Student: The target is a DUF3846 domain-containing protein from Eubacteriales.

Target sequence: MKTIKITADNLLSVIDINLNDYREVQKALDCDFFESVKTEKMFRYFGEPMMIFVDESGLIKGLPVNAVGSVLYGTPEHGYPICGDIIFAVPVREYTEAPDDVEKMKAKMLKDFDFLMEVQE

Starting binder: DRVEELRKMAEGMTDDQLLILVLEVMQEIIERARAGLADSEEVDELIDLAEELQDRVGGSEDMADLLADDYDVAVDVVERERRRRRKRKQ

Folding the sequences together gives this model.
Amino acid sequence: MKTIKITADNLLSVIDINLNDYREVQKALDCDFFESVKTEKMFRYFGEPMMIFVDESGLIKGLPVNAVGSVLYGTPEHGYPICGDIIFAVPVREYTEAPDDVEKMKAKMLKDFDFLMEVQE
Amino acid sequence: DRVEELRKMAEGMTDDQLLILVLEVMQEIIERARAGLADSEEVDELIDLAEELQDRVGGSEDMADLLADDYDVAVDVVERERRRRRKRKQ
């Protein structure tokens, strides 16, 4: 299944990953443990249920702040930034799914964040 | 002078650094308001700085809306804390 990854230095890529295999997510984030984060703000922005996977210890490890992840999360209200690389996922009851239209999502994000983001192929 | 230091730091920032800074300023507003400093002049100055920096951040209208949501949360927290302090004094 395909989704979007955005690195902390603002490189967007479409990756092929099994979002239900935690070992593939750990490898893609280069982490020991990851957490899922979802907010009403992300749902409003994307128009569908959305969450991000991120290194749960990224802040403590001193990983760089992910600007895109932090604005989508709403850092000021939650009290700390999103740090490290992020992967988008759709929560569906007991499962995790890929976004419905990855290319449309990519196009939207590149348009909205064009001032800071580049595509990695 | 803290606000003036932040304003000077912002002059040399890249676009992603500026976005991160604006979020940090809004977070600081909330933290100070919740710590009993909602009526302070420094919180007012931080609010002014957040407005200024939001105008400098690039991107689409949808991007500006994302920042406006965070700004509105910060201002709402300040207003709520100011109201609580007025009630305690009455």

Tutor: All structures and binding changes here are computed predictions, unconfirmed by measurement.

Student: The first round edits the binder with Leu37Glu + Leu66Phe. Leu37, in a loop, has no steady contact. Leu66, in helix 4, rests against target Lys41, Tyr45, Val71 and Leu72. What happens?

Tutor: The pair is predicted to diminish binding sharply, so the starting design remains the parent, the design we build on. Phe66 keeps the same neighbors and Glu37 stays off the target, so the contacts don't explain the loss.

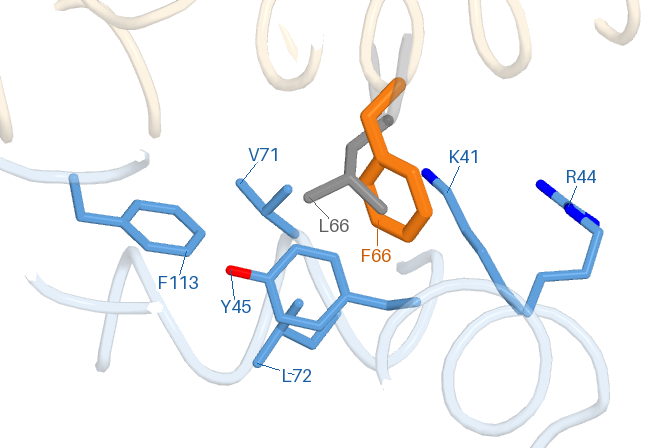
Leu66Phe beside target Lys41, Tyr45 and Val71, with the old side chain gray, the new one orange and target residues blue. In every panel, a dashed line is a polar contact in that particular model; only those that persist from model to model count as bonds in the text.

Student: What about Asp15Trp + Asp16His + Gly59Phe + Asp70Tyr? On the target, Asp15 touches Phe115, Asp16 hydrogen-bonds to Asn10, Gly59 grazes the Phe115 loop, and Asp70 forms a salt bridge with Lys41.

Tutor: They are predicted to diminish binding greatly and are dropped. No reliable placement emerges. Trading polar partners for bulky rings may be too disruptive.

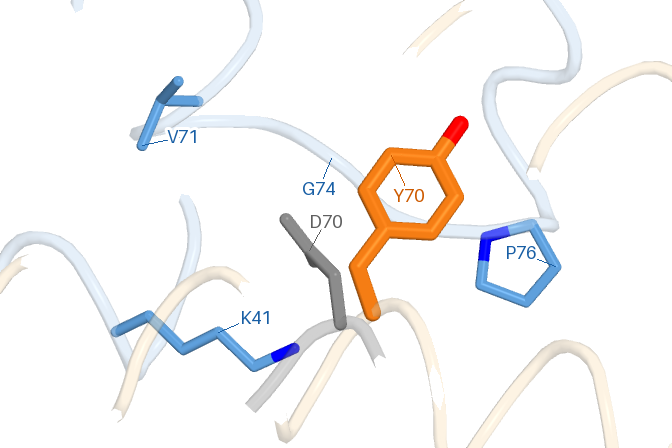
Asp70Tyr near target Lys41, Val71 and Pro76.

Student: And Leu23Val + Gly59Trp + Asp62Arg + Met63Trp? Leu23, in helix 2, lies on target Ser70, Val71 and Pro76, and Gly59 makes only glancing contact. Asp62 pairs with target Lys108 but sits near Asp112, while Met63 meets target Phe113 and Phe115.

Tutor: This set is also predicted to diminish binding steeply, so the parent stays. Arg62 pairs with target Asp112 but now faces the like-charged Lys108. Val23 loses target Ser70 and Val71, and binder Asp16 and Ser60 lose hydrogen bonds. Those losses may outweigh the tryptophans' contact with target Phe115.

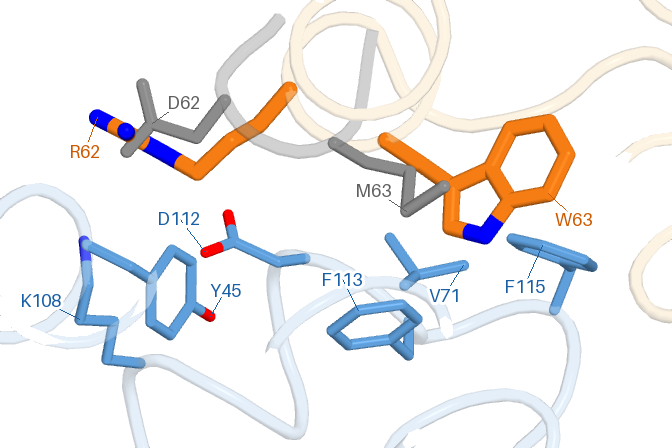
Asp62Arg + Met63Trp near target Lys108, Asp112, Phe113 and Phe115.

Student: Next is Gln27Ala + Gly58Lys + Met63Leu + Leu66Phe. Gln27 touches target Pro76 and hydrogen-bonds to the Gly79 backbone, and Gly58 skims target Phe115. Met63 and Leu66 sit as before.

Tutor: These are predicted to boost binding, and all four enter the parent. Ala27 keeps only target Pro76, but Lys58 leans on Phe115 and Leu63 adds Asp112. Binder Ser60 gains a backbone hydrogen bond to that aspartate, while Asp62 loses its salt bridge. A closer fit around target residues 112 to 115 may be responsible, though no edit is isolated. Phe66 is evidently tolerated here, which casts suspicion on Leu37Glu in round one.

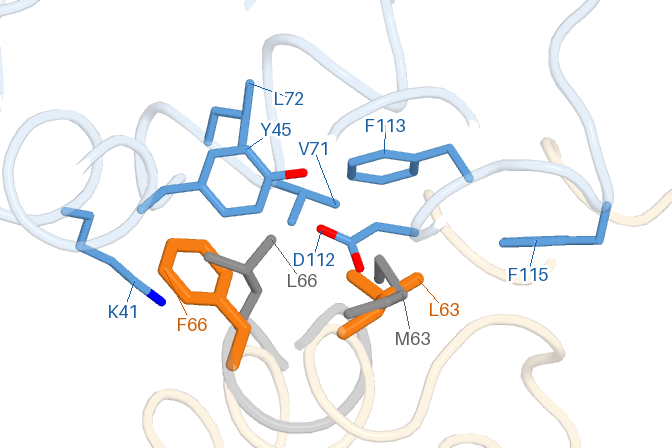
Leu66Phe + Met63Leu near target Tyr45, Val71, Phe113 and Phe115.

Student: How does Asp15Glu + Met26Arg + Ala27Val + Leu67Lys fare? Asp15 touches target Phe115, Met26 and Ala27 flank target Pro76, and Leu67 meets target Val71.

Tutor: It is predicted to diminish binding severely and is set aside. The binder's position becomes uncertain, perhaps because Arg26 and Lys67 bring charges to nonpolar surfaces.

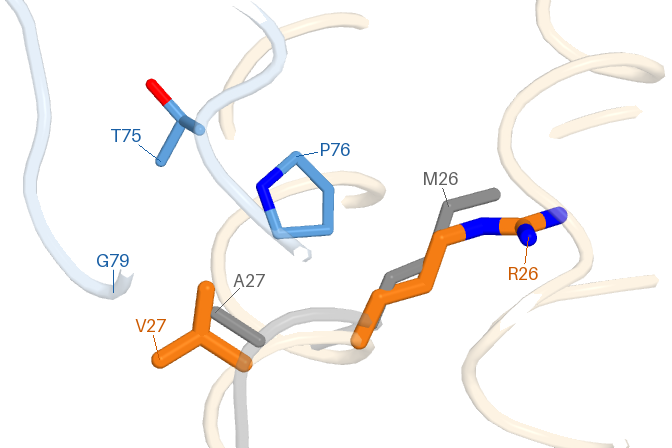
Ala27Val + Met26Arg near target Thr75, Pro76 and Gly79, with the variant laid onto the parent's pose.

Student: Then Ser60Pro + Arg80Glu? Ser60, in a loop, hydrogen-bonds to target Asp112 through backbone and side chain. Arg80 has no steady contact.

Tutor: The parent stays, since these are predicted to diminish binding heavily. Pro60 still touches target Asp112, but the hydrogen bonds vanish and nearby packing loosens. Proline has neither a backbone NH nor a hydroxyl to donate, making it the likelier cause.

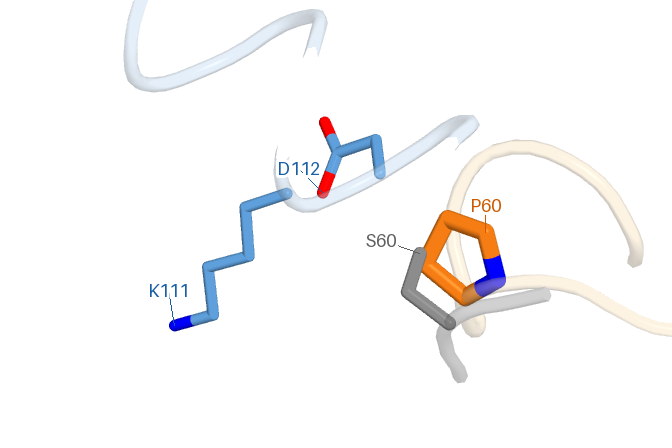
Ser60Pro beside target Lys111 and Asp112.

Student: What of Asp16Glu + Ile30Leu + Lys58Arg + Asp70Lys? The old residues meet target Asn10, Pro76, Phe115 and Lys41, respectively.

Tutor: Together they are predicted to diminish binding drastically, and none is kept. The binder docks differently, with Leu30 and Lys70 now at target Phe115. Reversing the charge opposite target Lys41 plausibly disfavors the original arrangement.

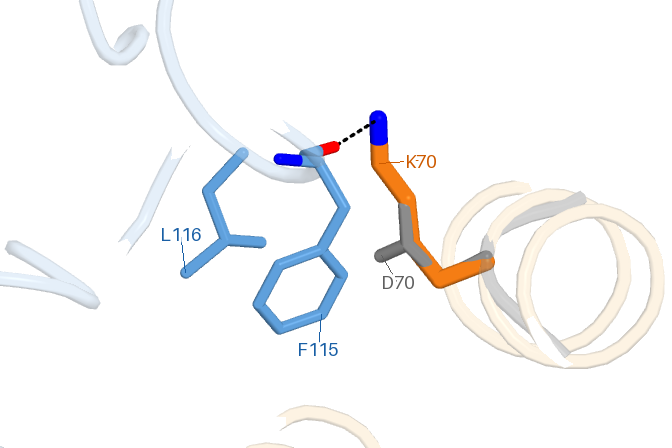
Asp70Lys near target Phe115 and Leu116, with the parent laid onto the variant's pose.

Student: And Asp16Asn + Leu19Glu? Asp16 bonds to target Asn10, and Leu19 rests on target Val71.

Tutor: This pair is predicted to diminish binding sharply and is discarded. No trustworthy pose is found. Burying glutamate's charge against a valine is probably costly, though Asn16 may contribute.

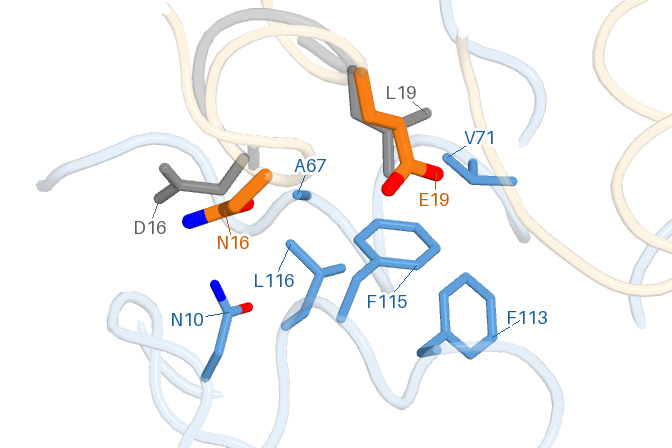
Leu19Glu + Asp16Asn near target Asn10, Ala67 and Val71.

Student: Now Asp16Ser + Ala27Gln + Lys58Gly + Asp62Ala, which undoes two earlier edits. The old residues lie by target Asn10, Pro76, Phe115 and Asp112, respectively.

Tutor: It is predicted to diminish binding, less severely, and the parent holds. Ser16 keeps the bond to target Asn10 and Gln27 regains the one to Gly79, but Gly58 and Ala62 hardly reach the target. Lost packing may count for more than the restored hydrogen bond.

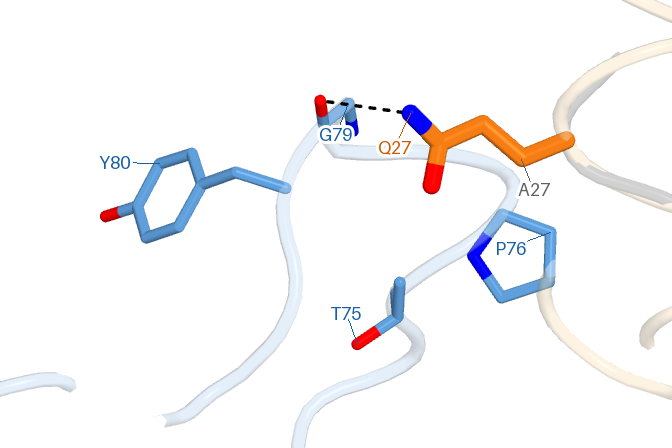
Ala27Gln beside target Pro76 and Gly79.

Student: What about Glu31Gln + Asp62Val? Glu31 has no steady contact, and Asp62 sits near the similarly negative target Asp112.

Tutor: The pair is predicted to boost binding and joins the parent. Val62 nestles against target Tyr45 and Asp112, while Gln31 just brushes Gly79. Nearby, binder Leu63 trades target Asp112 for Val71, and Phe66 and Leu67 shed some contact. Replacing repulsion with nonpolar packing probably helps, although Gln31 may share the credit.

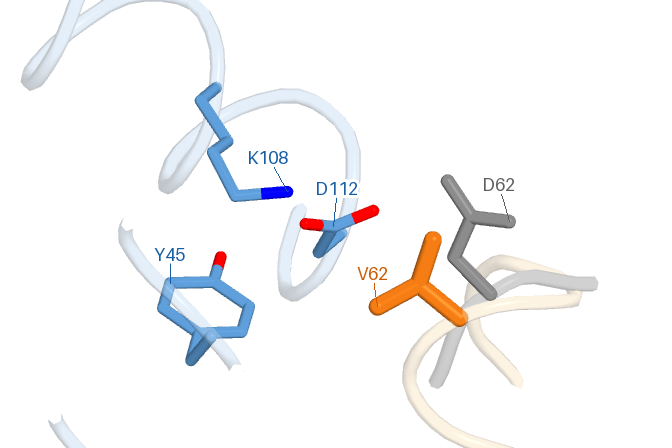
Asp62Val near target Tyr45, Lys108 and Asp112.

Student: And Leu19Val + Asp69Glu? Leu19 lies on target Val71, and Asp69 forms a salt bridge with target Arg44.

Tutor: Predicted binding is essentially unchanged, so the parent stays. Glu69 preserves the bridge, while Val19 only grazes target Val71. Keeping each side chain's chemical character seems to be enough here.

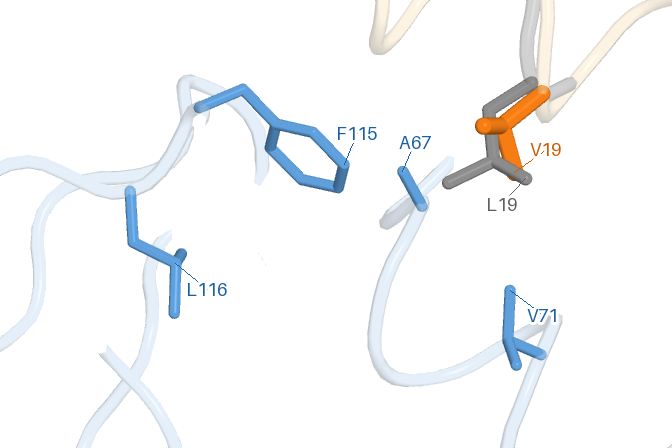
Leu19Val near target Ala67, Val71 and Phe115.

Student: Next, Ile20Ser + Leu23Lys + Ile30Gln + Asp65Ser. On the target, Ile20 covers Val65 and Ala67, Leu23 spans Ser70, Val71, Thr75 and Pro76, Ile30 meets Pro76, and Asp65 skims Arg44.

Tutor: These are predicted to diminish binding greatly and are dropped. The binder finds no dependable position, probably because helix 2 loses much of the nonpolar face that matches this surface.

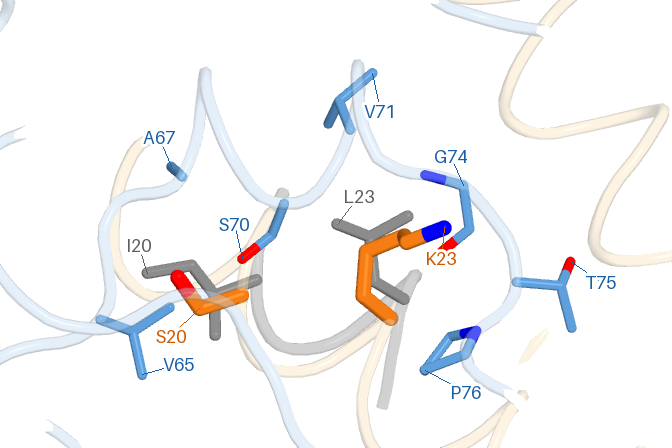
Leu23Lys + Ile20Ser near target Val65, Ala67, Val71 and Pro76.

Student: How about Leu23Ile + Met26Phe + Val62Phe + Asp69Ala? Leu23 has that broad contact, Met26 touches target Pro76, Val62 meets target Tyr45 and Asp112, and Asp69 pairs with target Arg44.

Tutor: They are predicted to diminish binding steeply, leaving the parent in place. The phenylalanines find no new partners, Ala69 forfeits the salt bridge, and Ile23 retains only target Ser70. As with Val23, branching close to the backbone may fit this spot poorly.

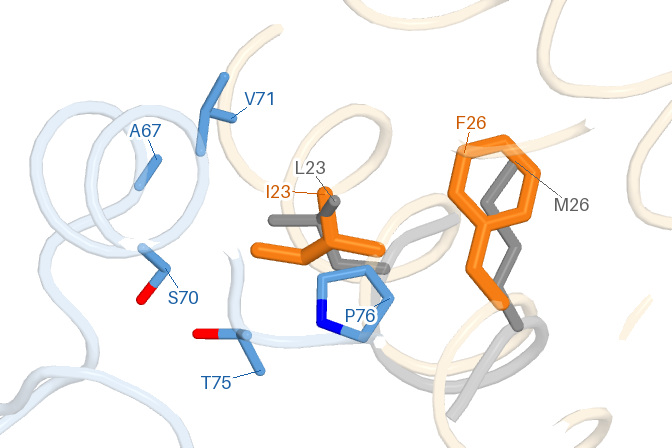
Leu23Ile + Met26Phe near target Ser70, Val71 and Pro76.

Student: And Ala27Gly + Ile30Leu + Ser60Thr + Phe66Leu? Ala27 and Ile30 touch target Pro76, Ser60 bonds to target Asp112, and Phe66 lies against target Lys41, Arg44, Tyr45 and Val71.

Tutor: This combination is predicted to diminish binding and isn't kept. Gly27 nearly loses target Pro76, Leu66 no longer reaches Arg44, and Thr60 bonds only to the Asp112 backbone. Small losses may add up, and glycine can also destabilize a helix.

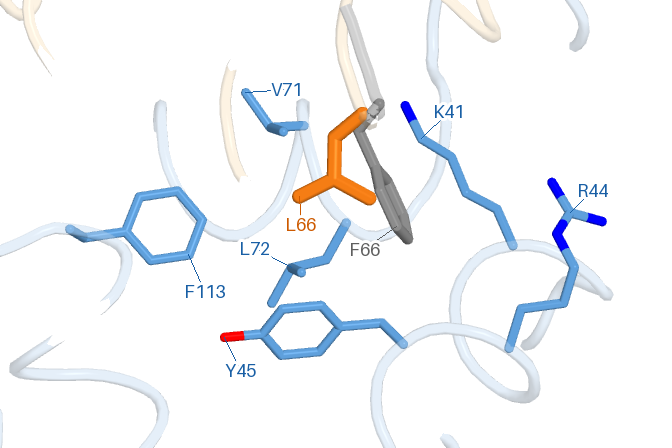
Phe66Leu near target Lys41, Arg44, Tyr45 and Val71.

Student: Then Ala27His + Val62Ile? Ala27 rests on target Pro76, and Val62 on target Tyr45 and Asp112.

Tutor: The two are predicted to diminish binding, so the parent stands. His27 hydrogen-bonds to the target's Pro76 backbone, but Ile62 loses Asp112 and binder Leu23 slips off target Thr75. The larger side chains may disturb the fit. As with Gln27, an added hydrogen bond doesn't guarantee a gain.

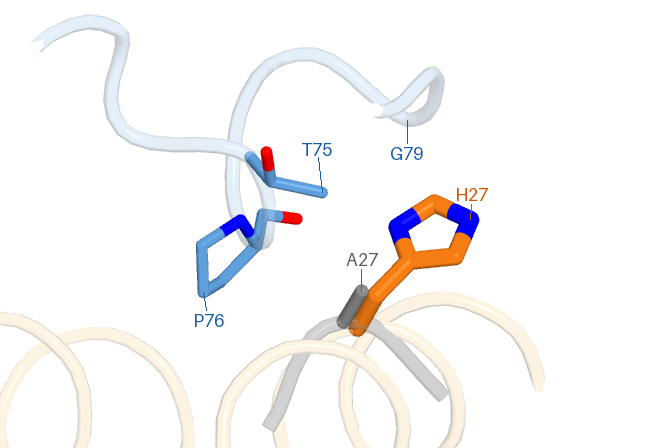
Ala27His beside target Thr75, Pro76 and Gly79.

Student: What about Met26Arg + Ile30Phe + Leu63Ile + Phe66His? Met26 and Ile30 touch target Pro76, Leu63 meets target Val71, Phe113 and Phe115, and Phe66 lies by target Tyr45 and its neighbors.

Tutor: These are predicted to diminish binding severely and are left behind. The binder shifts: Arg26 and Phe30 leave target Pro76, Ile63 keeps only Phe113, and His66 only Val71. Altering the nonpolar faces of both helices probably unseats it.

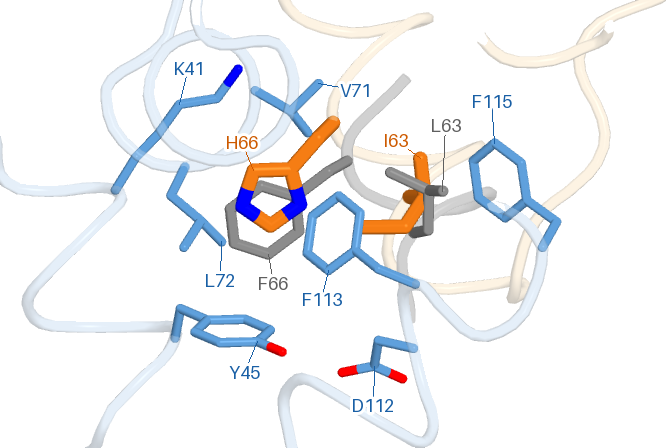
Phe66His + Leu63Ile near target Tyr45, Val71, Phe113 and Phe115.

Student: And Asp1Ser + Val22Ala? Neither old residue touches the target steadily.

Tutor: Predicted binding stays about level, and so the parent remains. The new residues make no steady contact either, which likely explains it.

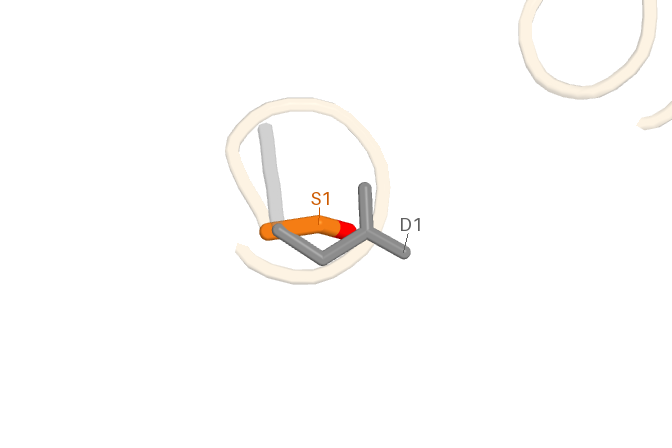
Asp1Ser, with no target residue close enough to draw.

Student: Which design comes out best?

Tutor: The parent from round ten, carrying Gln27Ala + Glu31Gln + Gly58Lys + Asp62Val + Met63Leu + Leu66Phe. It is predicted to bind better than the start, with a confidently modelled interface.

Final binder: DRVEELRKMAEGMTDDQLLILVLEVMAEIIQRARAGLADSEEVDELIDLAEELQDRVKGSEVLADFLADDYDVAVDVVERERRRRRKRKQ

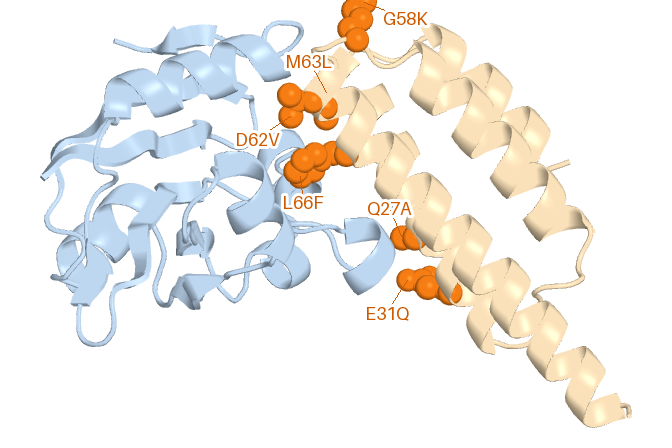
The final complex, with the target pale blue, the binder pale orange and side chains that differ from the start as orange spheres.

Student: So what does this target want from a binder?

Tutor: The predictions favor a nonpolar center with polar anchors around it, though edits came in groups, so individual preferences are inferences. On helix 2, they favor nonpolar residues at 19 and 20, Leu23, Met26, a small Ala27 and Ile30, covering the target from Val65 to Pro76. On helix 4, they favor a compact Val62, Leu63 and Phe66 against target Tyr45, Val71, Phe113 and Phe115, with binder Val57 and Lys58 also covering Phe115.

The favored anchors are hydrogen-bonding side chains at 16 and 60, facing target Asn10 and Asp112, and acidic ones at 69 and 70, facing target Arg44 and Lys41. The predictions argue against charges in the nonpolar center, valine or isoleucine at 23, proline at 60, losing either salt bridge, and adding bulk or hydrogen bonds at the expense of close packing.